# Side-chain edits in a minibinder for arylsulfate sulfotransferase

The target was arylsulfate sulfotransferase from an unclassified Rhodobacter.

Target sequence, possibly a single domain: MKIQKKHSLNLRGHQTSVSLEPQFWQAFKYIADQKQIGINALASEIDEGRVPQAGLASSIRLYVLTHYQKRAT

Starting binder: SEEEDEEEDLEELLILMQILLEMADSPDPDFKEVVKNILEYYRKRLPGLKPDSPRYSIVKEIVEIAERIIEIIEREMQEQ

Modelled complex:
């Protein structure tokens, strides 16, 4: 069984939370740091770009995986 | 050309390996294409790595986990 942990986010003034595996959350924070923006700002960008049927947690997982796919050199 | 900051490169590879390992437990078909791209990239890179290096071991695991994820997703597609 995967262990997911709940993480709080503030998206443009309203509170939400996502449940993510620790490795996905760790990678998400790492990417935000590389981009020199806060995790709330990165999550807001993802939330604005996601398709309506995709959950925020699933969209963050996809974002993280896509980041590593694009970095392959 | 080798990066001076090899420890950070290994850390990034370890994070990717752990992400794929977590994913393999219950793969999401929506990730099939991105996982296939990751598989292709690292499969091509593996022969150029020294076989007794930590990097080789980690990349080999990434390839094997990615292959397993694709197998599971393709099997589940038969169910729709």
């Amino acid at each position: 069984m995967k262990i997911q942990k709940k993480h709080s986010l503030n998206l443009r003034g309203h509170q939400t939370s996502v449940s993510l595996e620790p490795q996905f959350w760790q990678a998400f924070k790492y990417i935000a740091d590389q981009k020199q923006i806060g995790i709330n700002a990165l999550a807001s960008e993802i939330d604005e770009g996601r398709v309506p049927q995709a959950g925020l947690a699933s969209s963050i997982r996809l974002y993280v995986l896509t980041h590593y796919q694009k970095r392959a050199t | 050309s080798e990066e001076e900051d090899e420890e950070e490169d290994l850390e990034e590879l370890l994070i990717l390996m752990q992400i794929l390992l977590e994913m393999a437990d219950s793969p999401d078909p929506d990730f099939k294409e991105v996982v296939k791209n990751i598989l292709e990239y690292y499969r091509k890179r593996l022969p150029g790595l020294k076989p007794d290096s930590p990097r080789y071991s980690i990349v080999k695991e990434i390839v094997e986990i990615a292959e397993r994820i694709i197998e599971i997703i393709e099997r589940e597609m038969q169910e729709q």

All structures and binding effects were predicted by computation, and none was measured.

## Along binder helix 1

With the starting design as the baseline, M23L left predicted affinity about the same. Neither Met23 nor Leu23 gave a binder that could be placed reliably on the target, so contacts offered no explanation. The start remained the incumbent, the best design so far.

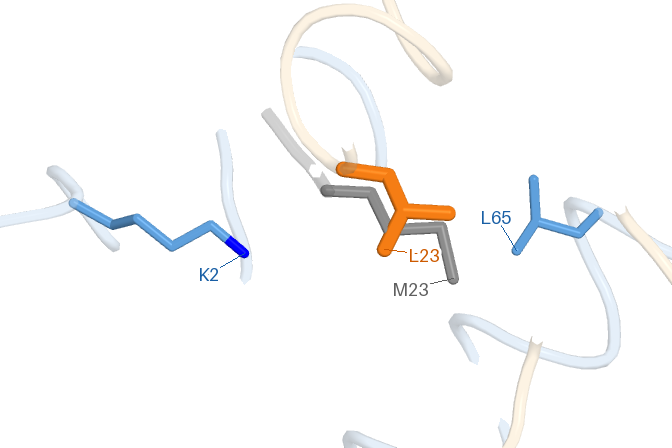
M23L near target Lys2 and Leu65, with the old side chain gray, the new one orange and target residues blue. The close-ups each come from a single predicted structure, whose polar contacts are dashed; the discussion ignores those that don't recur across predictions.

The next mutant carried L16Q, and predicted binding worsened. Again there was no dependable pose to inspect. Exchanging leucine for a polar amide may have spoiled a hydrophobic surface needed for folding or binding, and Leu16 stayed.

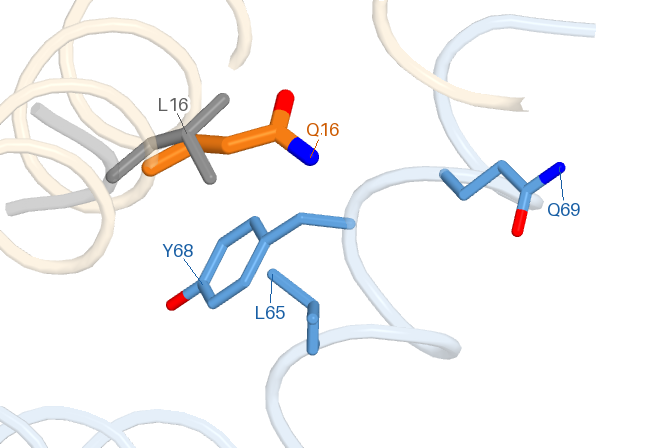
L16Q near target Leu65, Tyr68 and Gln69.

Within the binder, D9R/I19V increased predicted affinity. A credible pose emerged, with Arg9 hydrogen-bonded to target Tyr30 and Val19 resting against target Gln23 and Phe24. Arginine offered a long hydrogen-bond donor and valine a compact nonpolar surface, but their contributions could not be separated. This mutant became the incumbent.

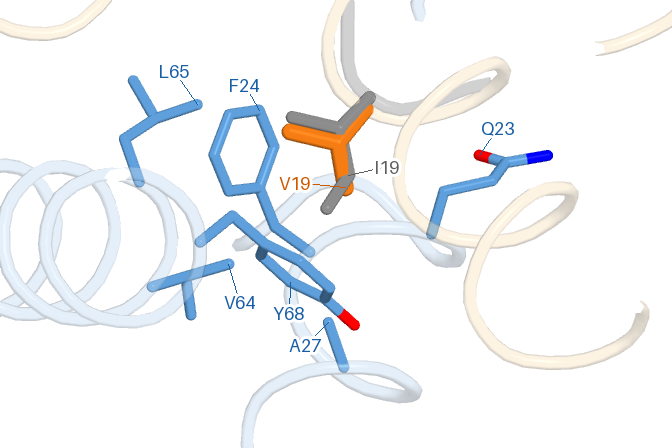
I19V among target Gln23, Phe24, Ala27, Val64, Leu65 and Tyr68.

## Helix 2 and its neighbours

Against that incumbent, F31T raised predicted affinity greatly and was kept. Binder Phe31 had lain against target Arg61, Leu62 and Leu65, and the smaller Thr31 retained the leucine contacts. Binder Leu20, Glu22 and Met23 gained packing with target Leu65, Pro22 and Phe24, respectively, while binder Glu12 lost its hydrogen bond to target Gln34 and binder Ile15 left target Ala27 and Tyr30. Removing the bulky ring may have let the binder seat more closely.

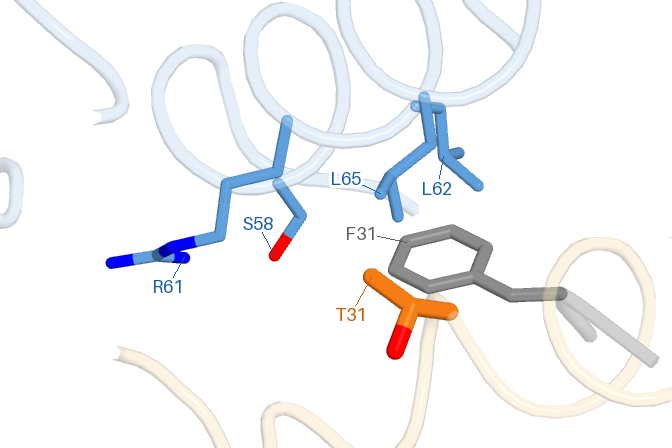
F31T beside target Ser58, Arg61, Leu62 and Leu65.

For L16K/I38L, predicted binding worsened sharply. Binder Leu16 had grazed target Leu65 and Tyr68, and binder Ile38 had leaned on target Leu65 and Gln69; the mutant had no reliable pose and was dropped. Together with L16Q, this suggested that position 16 preferred a nonpolar residue, although the altered branching at 38 could also have mattered.

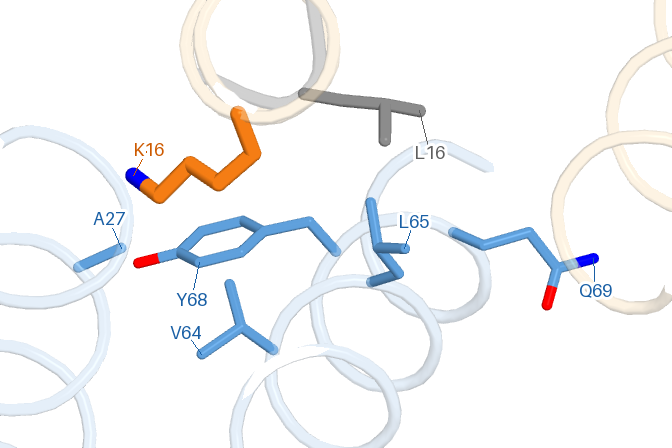
L16K laid onto the earlier design's pose, near target Val64, Leu65, Tyr68 and Gln69.

The binder's Y42K edit greatly decreased expected affinity and was discarded. Tyr42 had only brushed target Gln69, Ala72 and Thr73, yet with Lys42 the binder could no longer be placed with confidence. Such light contacts did not explain the loss. One possibility was repulsion between the new positive charge and target Lys70 and Arg71.

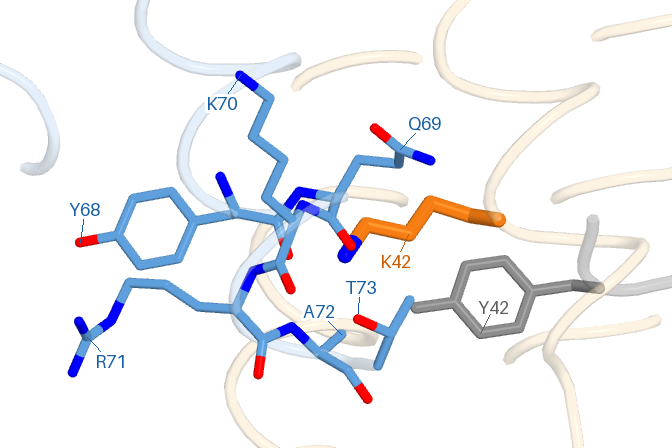
Y42K laid onto the earlier design's pose, beside target Tyr68 through Thr73.

Relative to the incumbent, D30I kept predicted affinity near baseline. Binder Asp30 had hydrogen-bonded to target Ser58, whereas Ile30 skimmed target Val51, Ala54, Ser58 and Leu62. Packing elsewhere was redistributed: binder Val34 reached target Gln69, for example, while binder Asp28 stopped packing against target Arg61. Gains and losses may have cancelled, and Asp30 was retained.

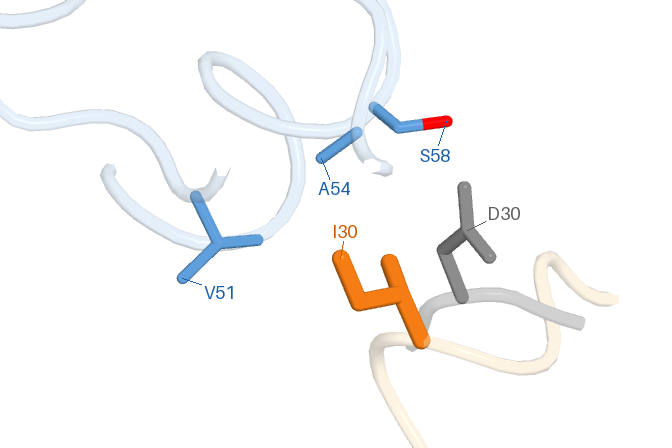
D30I near target Val51, Ala54 and Ser58.

Next came Y41I/Y42N, for which modelled binding improved. Binder Tyr41 had rested on target Thr73, and its neighbour Tyr42 had made only glancing contacts. Both replacements engaged target Gln69, Ile41 through packing and Asn42 through a hydrogen bond, and binder Leu16 joined them. Glutamine can accommodate both chemistries, having a nonpolar stem and a polar tip. The two edits entered the incumbent together.

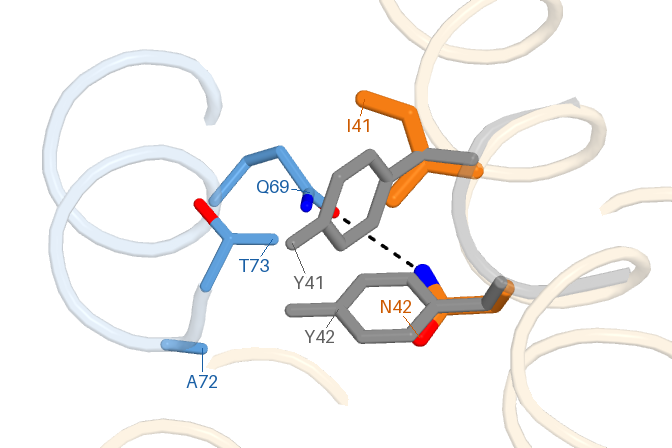
Y41I/Y42N beside target Gln69, Ala72 and Thr73.

At the same binder positions, I41Q/N42F did not appreciably alter predicted affinity. Gln41 met target Thr73 and Phe42 met target Ala72, while binder positions 16, 41 and 42 all released target Gln69. The hydrogen bond therefore seemed replaceable, perhaps by packing on the target's tail. The incumbent kept Ile41 and Asn42.

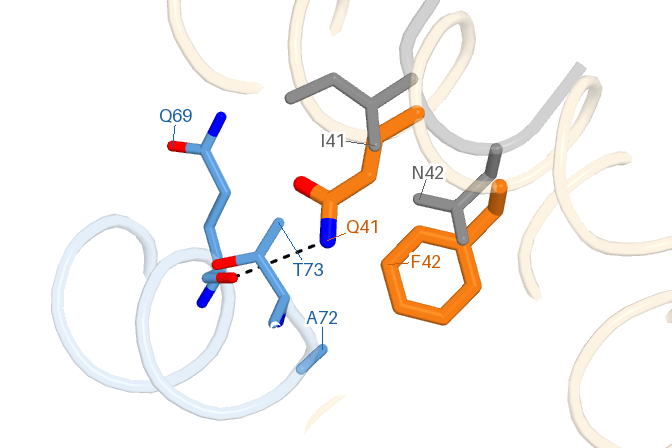
I41Q/N42F beside target Gln69, Ala72 and Thr73.

## The helical face and the connecting loop

Compared with the incumbent, M23W/T31V lowered predicted affinity steeply and was rejected. Binder Met23 had touched target Phe24. Trp23 kept that contact, reached target Arg61 and Leu65, and hydrogen-bonded to target Glu21, while binder Val31 retained threonine's packing partners. However, binder Glu22 lost its hydrogen bond to the target's Phe24 backbone. The large indole may have disturbed its neighbours, or the missing threonine hydroxyl may have mattered.

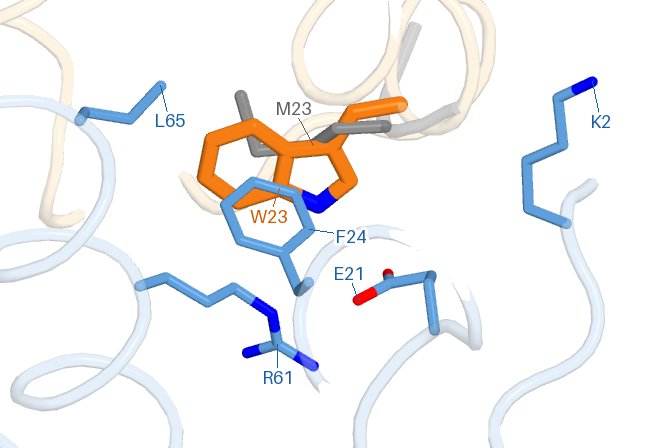
M23W among target Lys2, Glu21, Phe24, Arg61 and Leu65.

In the case of E12F, computed binding became far worse, so Glu12 stayed. This binder glutamate had lain along target Tyr68, Arg71 and Ala72, of which Phe12 retained only Tyr68. The pose shifted, bringing binder Arg9 close to the likewise positive target Arg71. An acid at position 12 had plausibly tempered this basic region in a way that a neutral ring could not.

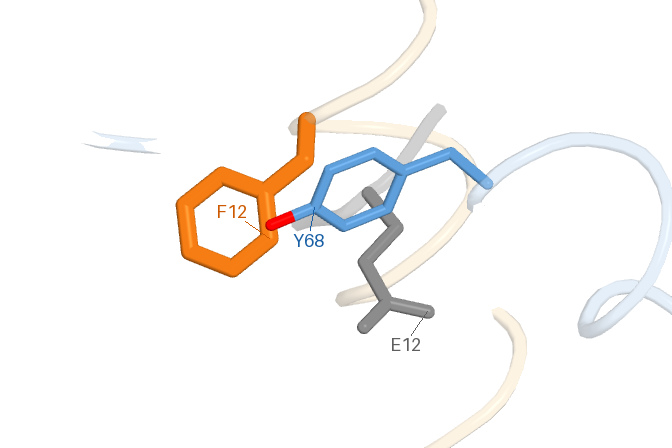
E12F beside target Tyr68, with the old binder laid onto the new pose.

Within the binder, E22Q/D28E decreased predicted affinity and was set aside. Glu22 had hydrogen-bonded to the backbone of target Gln23 and Phe24, but Gln22 kept only the Gln23 bond. In the binder's loop, Glu28 preserved the salt bridge to target Arg61 but lost Asp28's hydrogen bond to target Ser58. Either edit could have been responsible, since a carboxylate suits the exposed backbone amides at a helix's start, and an extra methylene can misplace a hydrogen-bond acceptor.

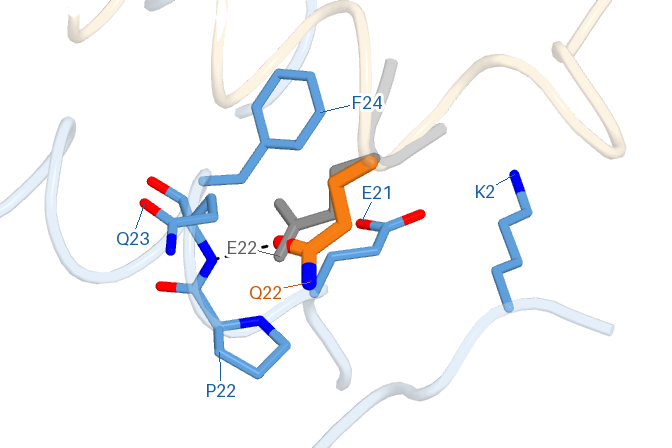
E22Q near target Lys2, Glu21, Pro22, Gln23 and Phe24.

With the incumbent as the baseline, L13K/D30A lowered expected affinity greatly and was not kept. Binder Lys13 still touched target Ala72, as Leu13 had, while binder Ala30 gave up the hydrogen bond to target Ser58 and scarcely reached target Leu62. Because D30I had been tolerated, that bond alone was an unlikely explanation. Alanine may have been too small to compensate, or lysine unwelcome near target Arg71.

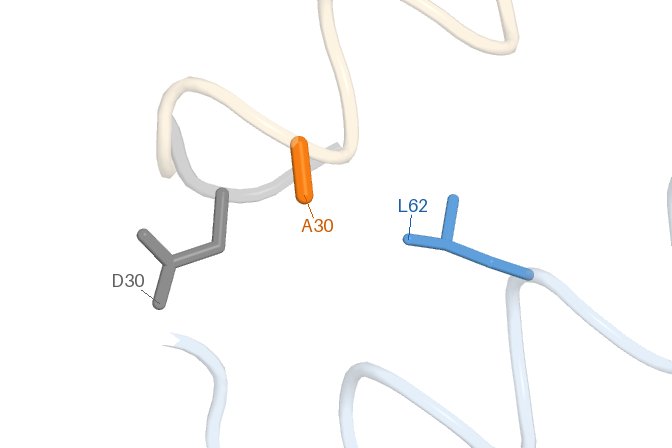
D30A near target Leu62, with the old binder laid onto the new pose.

The consequence of L13M/I41P was much weaker predicted binding, and the incumbent stood. The pose moved, with binder Met13 meeting target Tyr68 and Gln69 instead of Ala72. Binder Ile41 had rested against target Gln69, but Pro41 found no lasting partner. Proline lacks the backbone amide hydrogen that a helix uses and may have distorted helix 2, although its effect was not isolated.

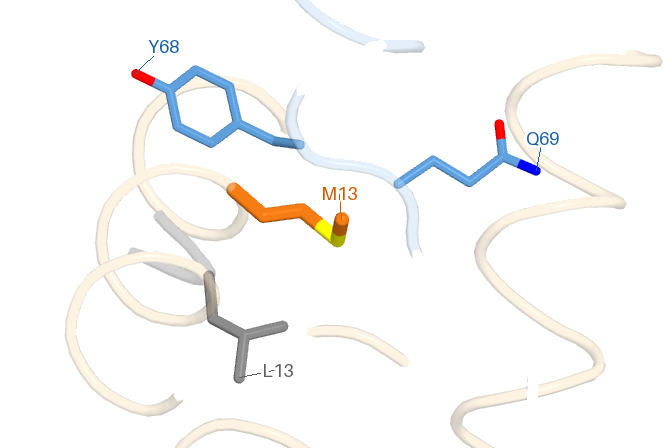
L13M near target Tyr68 and Gln69, with the old binder laid onto the new pose.

In the binder, R9T/E22K decreased modelled affinity severely, and neither edit was retained. Arg9 had by then been only skirting target Arg71, Ala72 and Thr73, whereas Glu22 had been bonded to the backbone of target Gln23 and Phe24. The mutant had no trustworthy pose. Lysine's side chain cannot accept those hydrogen bonds, making E22K the likelier, though unproven, cause.

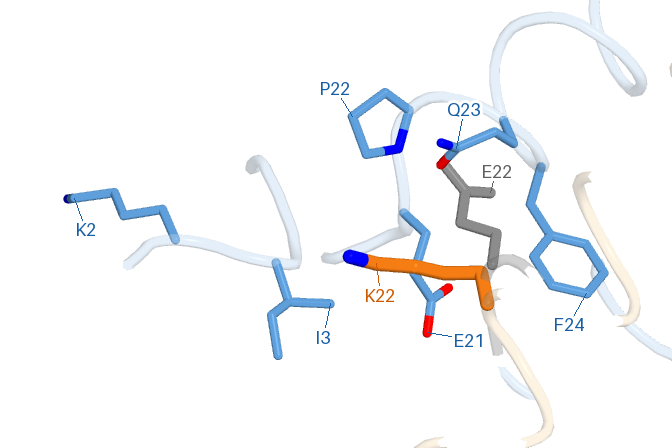
E22K near target Lys2, Ile3, Glu21, Pro22, Gln23 and Phe24.

Against the incumbent, V19L raised predicted affinity and was carried forward. Binder Leu19 kept valine's contacts with target Gln23 and Phe24 and extended to target Val64 and Tyr68. Leucine branches farther from the backbone than valine or the original isoleucine, which probably helped it bridge the two target helices. It is also a better helix former.

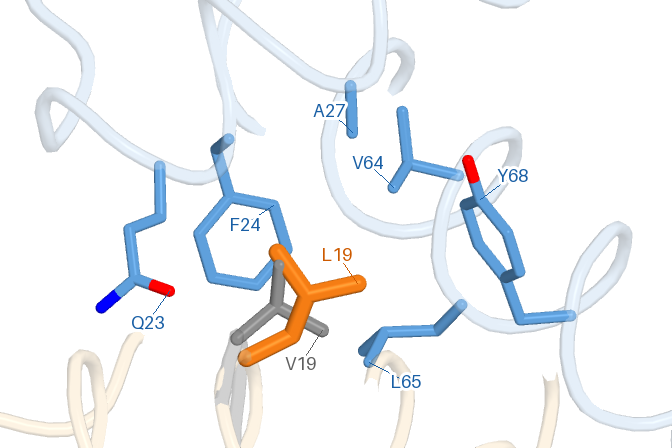
V19L among target Gln23, Phe24, Ala27, Val64, Leu65 and Tyr68.

## The interface as a whole

The best design overall carried D9R/I19L/F31T/Y41I/Y42N relative to the start. It was predicted to bind far better, through a confidently modelled interface.

Final binder: SEEEDEEERLEELLILMQLLLEMADSPDPDTKEVVKNILEINRKRLPGLKPDSPRYSIVKEIVEIAERIIEIIEREMQEQ

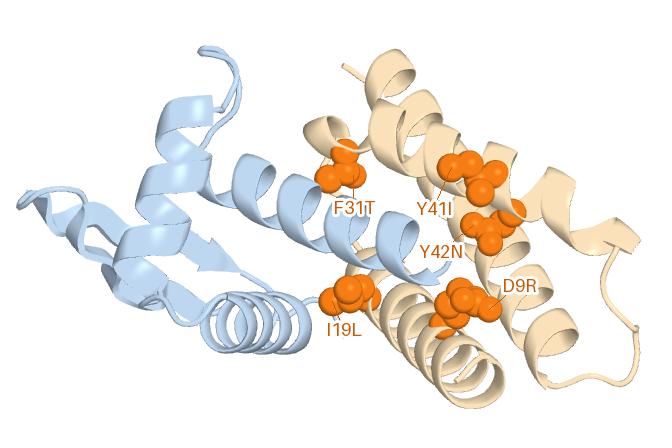
The final complex, with the target pale blue, the binder pale orange and side chains that differ from the start as orange spheres.

The predictions favored a largely aliphatic binder face over target Phe24, Leu62, Val64, Leu65 and Tyr68, supplied by binder Ile15, Leu16, Leu19, Leu20, Met23, Val34 and Ile38. Single edits most clearly supported leucine at 16 and 19, and a small threonine in place of phenylalanine at 31. At the edge, binder Ile41 and Asn42 suited target Gln69, although a glutamine and phenylalanine pair served about equally.

Around that core, the predictions favored acidic binder residues: Glu12 beside target Arg71, Glu22 on the backbone of target Gln23 and Phe24, and Asp28 at target Ser58 and Arg61. The evidence for Glu22 and Asp28 came only from paired edits, and position 30 accepted either aspartate or isoleucine.

The clearest choices to avoid for predicted binding were phenylalanine at binder position 12 or 31, glutamine at 16 and lysine at 42. Lysine at 13, 16 or 22, tryptophan at 23 and proline at 41 were also suspect, though each was tried only alongside another edit.